The binder covers a helical surface of a DUF1090 domain-containing protein from Burkholderiaceae, where leucine, tryptophan and tyrosine side chains lie among charged and polar ones. All structures and all shifts in binding described here are computed, and none has been checked by experiment.

The target sequence is: MKHKFLVLLFLPLAALAGPAEEAELADLETRQENLNLQKDWAKYRWDKKQHDCYSRFFVNRCLDEARLVYREEIKAIRAQETPLKERQRVLKAIQKDERDQQREAERLSEEKARERQKNVETFEQKQIDMQARQQDVEKRRQDSEKRANENKKATPF

The starting design, a 72-residue minibinder, is: SLEEQRREFRLEMFRWYAENGYSLEEAIEAARKAVGGRVLSDEEIEELLAELLERYPSLREKLGREIEEEQQ

The binder's first helix lies along this surface, with its Leu2 at one end of the site and its Trp16 at the other. Each design makes one substitution in the parent, the best design up to that point, and is compared with it.

What does F9R do in the binder's first helix? It is predicted to be strongly deleterious. The binder's Phe9 sits in the middle of the site, against the target's Leu37, Asp40, Trp41 and Tyr44, and with arginine there the complex cannot be modelled reliably. Arginine could in principle pair with Asp40, but a flexible, charged side chain is probably a poor replacement for a ring among mostly hydrophobic neighbors.

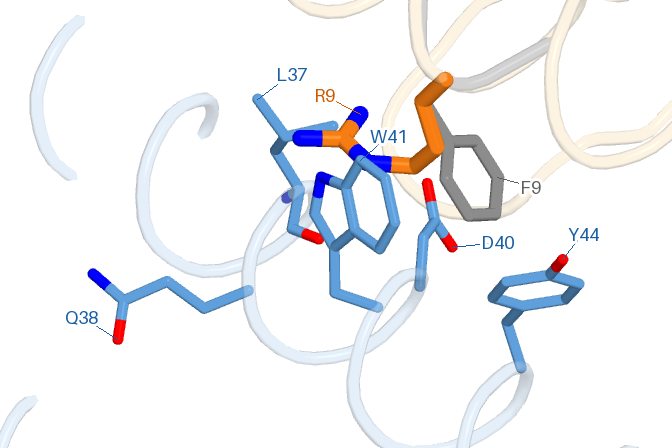
F9R is laid onto the parent's pose, with the old side chain in gray, the new one in orange and target residues Leu37, Gln38, Asp40, Trp41 and Tyr44 in blue. Only one of the repeated predictions is pictured each time, with dashes for its possible hydrogen bonds; the text follows the consensus of the predictions, so the two can differ.

How does F9Y fare at the same position? This substitution is expected to reduce affinity. Tyrosine keeps the ring that meets the target's Leu37, Asp40, Trp41 and Tyr44, yet the design has no dependable placement. The added hydroxyl may lack room, or may be buried without a hydrogen-bond partner.

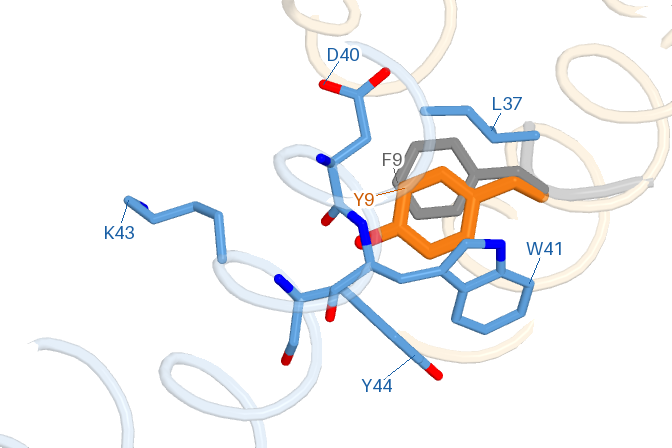
F9Y is overlaid on the parent's pose beside target residues Leu37, Asp40, Trp41, Lys43 and Tyr44.

What follows from E12R, about a turn farther along the helix? The predicted effect is negative. The binder's Glu12 rests against the target's Trp41 and Tyr44 and hydrogen-bonds to the tyrosine, while the arginine design's contacts are uncertain. Arginine is longer and donates hydrogen bonds where glutamate accepts them, so it may be unable to reproduce that arrangement.

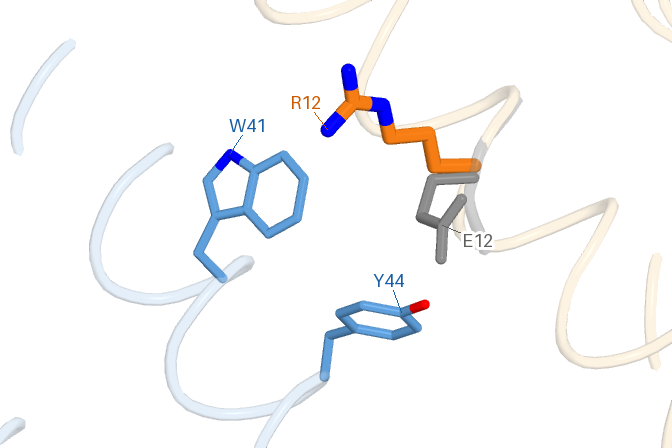
E12R is shown with the target's Trp41 and Tyr44.

How does E12K compare with the parent? It is predicted to be deleterious. No trustworthy model of the complex emerges to show what replaces the glutamate's contacts with the target's Trp41 and Tyr44. Positive side chains can interact well with aromatic rings, but the two results at this position suggest that the carboxylate suits it better.

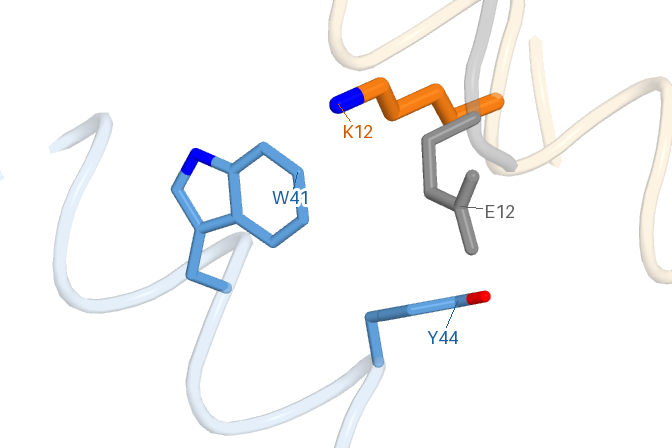
E12K appears beside the target's Trp41 and Tyr44.

What is the effect of R32E in the binder's second helix? Affinity is expected to fall. The binder's Arg32 has no consistent contact with the target, and the glutamate design cannot be placed with confidence, so the contacts do not explain the result. Reversing the charge might disturb interactions within the binder itself.

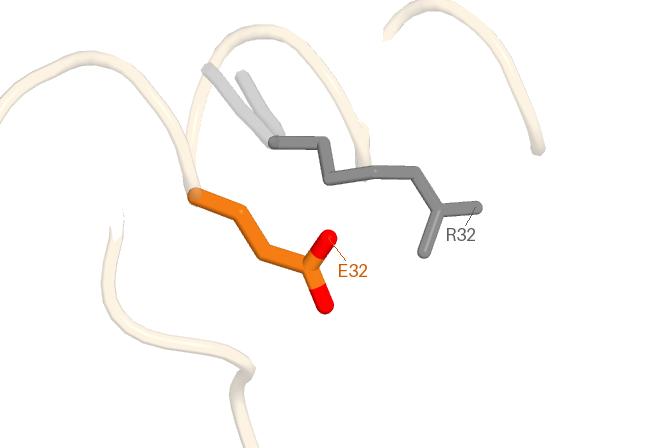
R32E is shown with no target residue near enough to draw.

What happens with Y22F, in the loop after the binder's first helix? It is predicted to be beneficial, and this design becomes the parent. The binder's Tyr22 only grazes the target's His51, whereas Phe22 settles against it. Removing the hydroxyl plausibly lets the ring fit more closely at this end of the site. Elsewhere, the binder's Arg6 loses its hydrogen bond to the backbone of the target's Glu33.

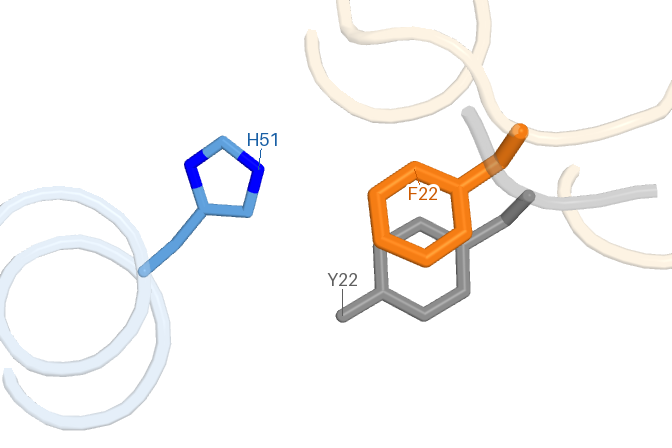
Y22F is shown next to the target's His51.

With Phe22 carried forward, what does W16Y do in the first helix? It is expected to reduce affinity sharply. The binder's Trp16 spans the target's Tyr44, Lys48 and His51, and the tyrosine design yields no reliable bound structure. A single ring probably cannot cover as much as the broad indole, which can meet both aromatic neighbors and the hydrocarbon stem of the lysine.

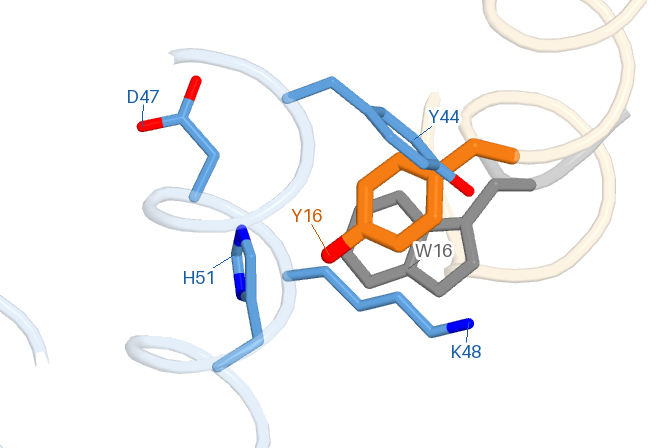
W16Y is drawn with target residues Tyr44, Asp47, Lys48 and His51.

How does the binder respond to W16V? The predicted effect is strongly negative. Where tryptophan lies across the target's Tyr44, Lys48 and His51, valine leaves the binding geometry uncertain. It is hydrophobic but short and branched, which suggests that nonpolar character alone is not enough here.

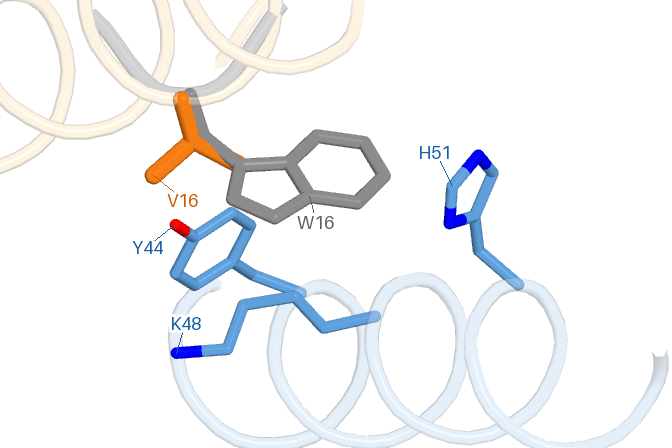
W16V is laid onto the parent's pose near the target's Tyr44, Lys48 and His51.

What does F9Y do now that the parent contains Phe22? It is predicted to be strongly deleterious, a larger setback than in the starting design. Again, no credible interface replaces the one in which the binder's Phe9 meets the target's Leu37, Asp40, Trp41 and Tyr44. Finding the same direction in two backgrounds supports the inference that a hydroxyl fits poorly here.

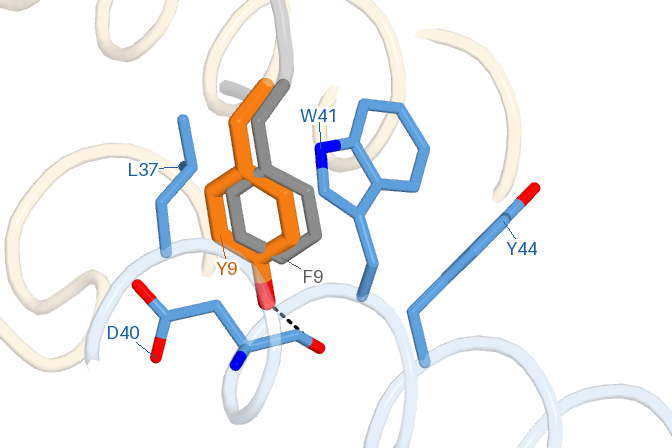
F9Y is shown among target residues Leu37, Asp40, Trp41 and Tyr44.

What comes of N20R, in the binder loop that holds Phe22? This design is expected to have lower affinity than the parent. Asparagine and arginine each make only glancing contact with the target's His51. The longer, charged side chain thus gains no clear interaction, and the contacts leave the decline unexplained.

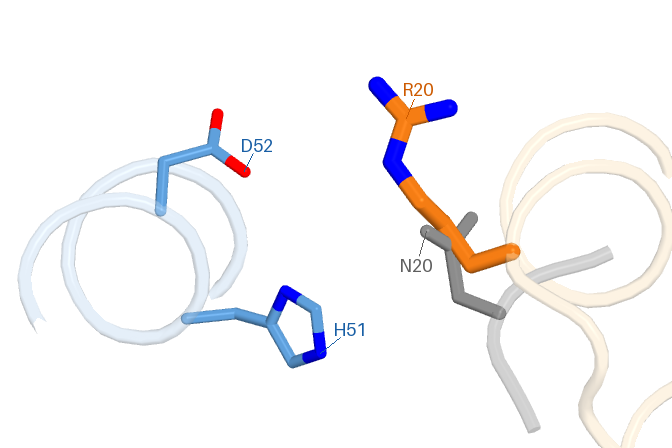
N20R appears with the target's His51 and Asp52.

How does L2A, at the start of the first helix, affect the design? A large loss of affinity is predicted. The binder's Leu2 leans on the target's Glu33 and Asn34, and with alanine the binder has no well-defined position on the target. Even polar residues offer carbon atoms for packing, and a methyl group is probably too short to reach them and secure this end of the helix.

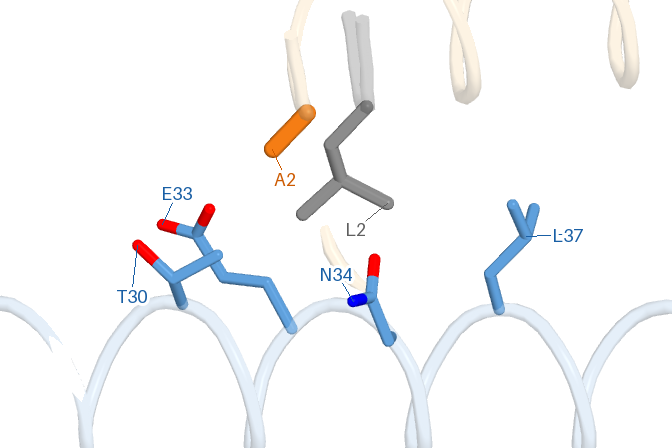
L2A is drawn with target residues Thr30, Glu33, Asn34 and Leu37.

What is the result of Q5F, one turn along that helix? The predicted effect is strongly negative. The binder's Gln5 merely brushes the target's Asn34 and Leu37, and the phenylalanine design cannot be modelled confidently in complex. Such light contacts do not account for so large a change, although the edge of an interface may suit a flexible polar side chain better than a hydrophobic one.

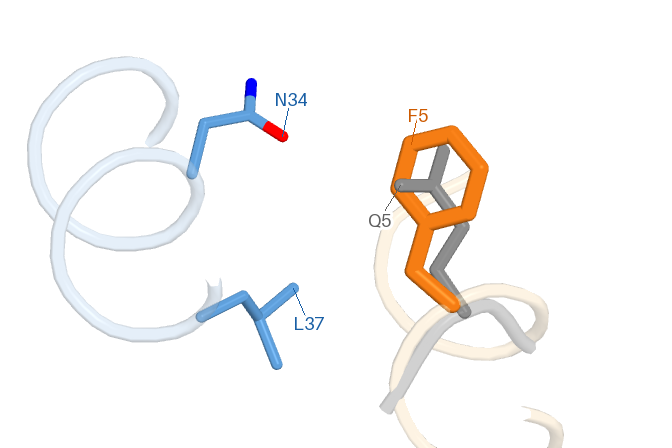
Q5F is shown beside the target's Asn34 and Leu37.

What does I28K do in the second helix? It is expected to enhance affinity, and the new parent carries it together with Y22F. Neither Ile28 nor Lys28 of the binder touches the target consistently, so the contacts offer no explanation. Lysine generally favors helices and tolerates solvent better than isoleucine, which makes an indirect effect on the binder's fold possible.

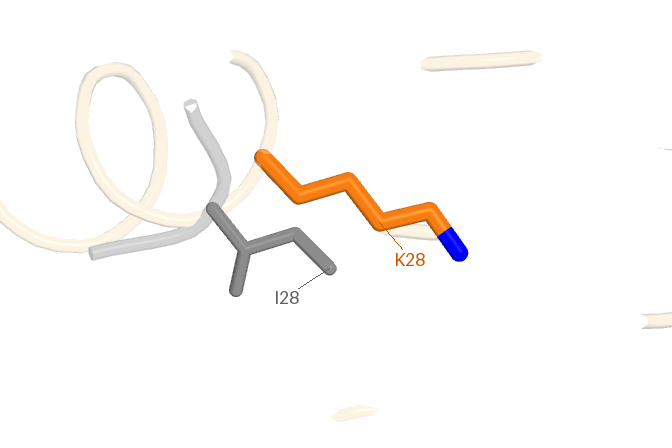
I28K is shown with no target residue within drawing distance.

How does Q5V fare in this parent? It is predicted to be highly deleterious. The glutamine's slight contact with the target's Asn34 and Leu37 gives way to an uncertain binding arrangement. Because small valine and large phenylalanine both fare badly, bulk alone is an unlikely cause, and the loss of the polar amide is a more consistent guess.

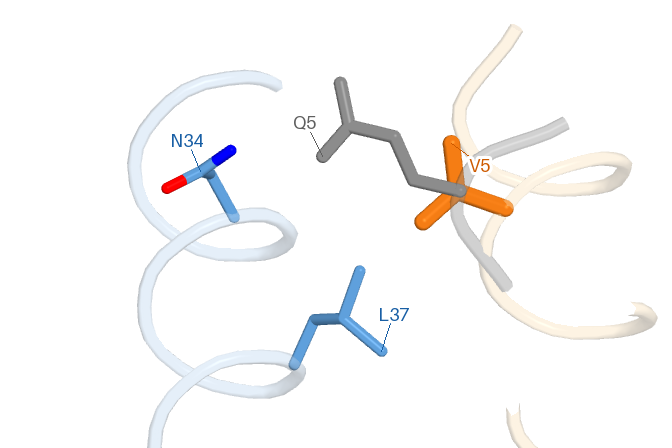
Q5V appears near the target's Asn34 and Leu37.

What happens with F9V in the middle of the site? Affinity is expected to drop steeply. The valine design has no reliable placement, and its short side chain probably cannot bridge the target's Leu37, Asp40, Trp41 and Tyr44 as phenylalanine does. Taken with arginine and tyrosine, this points to a need for a side chain that is both large and wholly nonpolar.

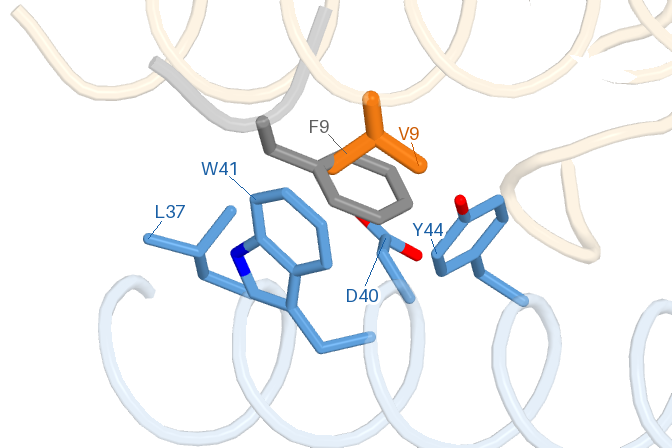
F9V is drawn among target residues Leu37, Asp40, Trp41 and Tyr44.

What is the effect of W16S in the first helix? It is predicted to be deleterious. The binder's Ser16 still touches the target's Tyr44 but gives up the tryptophan's contacts with Lys48 and His51, in keeping with the idea that the indole's reach matters. The contacts do not reveal why the penalty is milder than for tyrosine or valine, which are compared with a different parent.

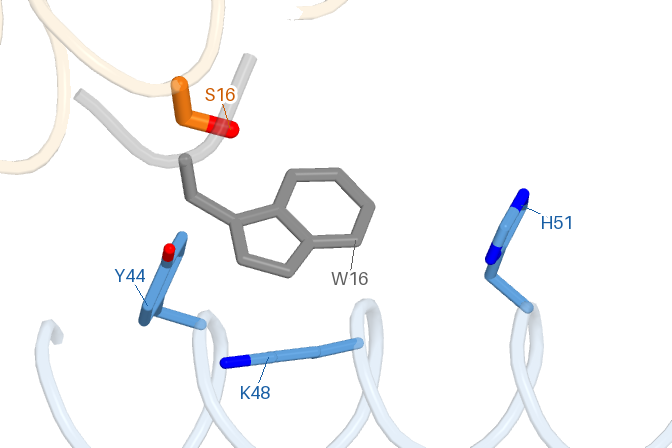
W16S is shown with the target's Tyr44, Lys48 and His51.

How does M13V, next to the binder's Glu12, change the design? The predicted effect is positive, and the substitution is kept. Valine lies against the target's Tyr44, as methionine does, and the new contacts arise elsewhere. The binder's Glu12 gains a backbone hydrogen bond to Tyr44, and its Gly36 gains one to the target's Asp40. Its Phe22 also regains packing against the target's His51 that is not steady in the parent. The shorter side chain may let the binder seat more closely.

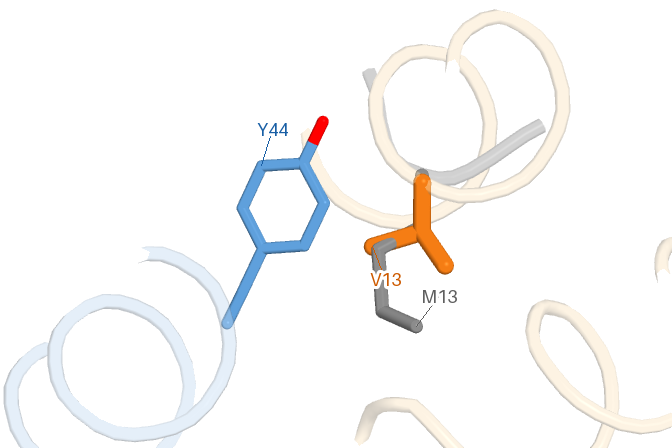
M13V is shown beside the target's Tyr44.

The best design overall combines Y22F, I28K and M13V and is predicted to bind far better than the starting design. Its sequence is: SLEEQRREFRLEVFRWYAENGFSLEEAKEAARKAVGGRVLSDEEIEELLAELLERYPSLREKLGREIEEEQQ

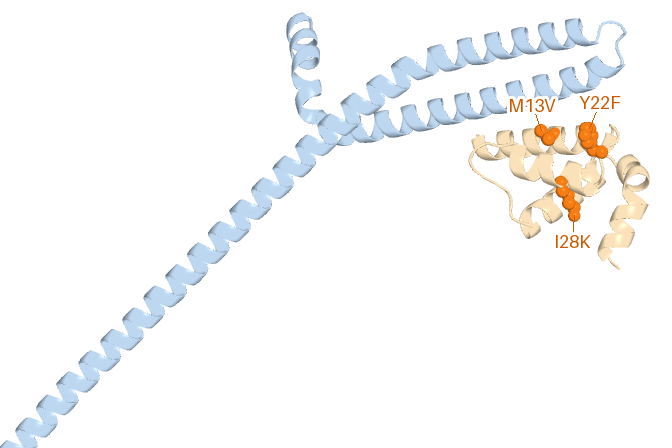
The whole final complex is shown with the target in pale blue, the binder in pale orange and the side chains changed by M13V, Y22F and I28K as orange spheres.

For this target, the predictions favor a binder helix that presents leucine at position 2 to the target's Glu33 and Asn34, phenylalanine at 9 to Leu37, Asp40, Trp41 and Tyr44, and tryptophan at 16 to Tyr44, Lys48 and His51. Between the two rings, they favor a hydrogen-bonding glutamate at 12 and a compact valine at 13, both facing the target's Tyr44. Beyond the helix, phenylalanine is preferred to tyrosine at 22, against the target's His51. In the final model, the binder's Arg6 also forms a salt bridge with the target's Glu33 and rests on Leu37, and the backbone of its Gly36 bonds to the target's Asp40, though no substitution tests either position.

The predictions argue against smaller or more polar side chains at binder positions 2, 9 and 16, even the conservative tyrosine at 9 or 16, and against positive charge at 12 or hydrophobic replacements for Gln5. They also favor Asn20, Lys28 and Arg32 in the binder over the alternatives compared, for reasons the contacts do not show.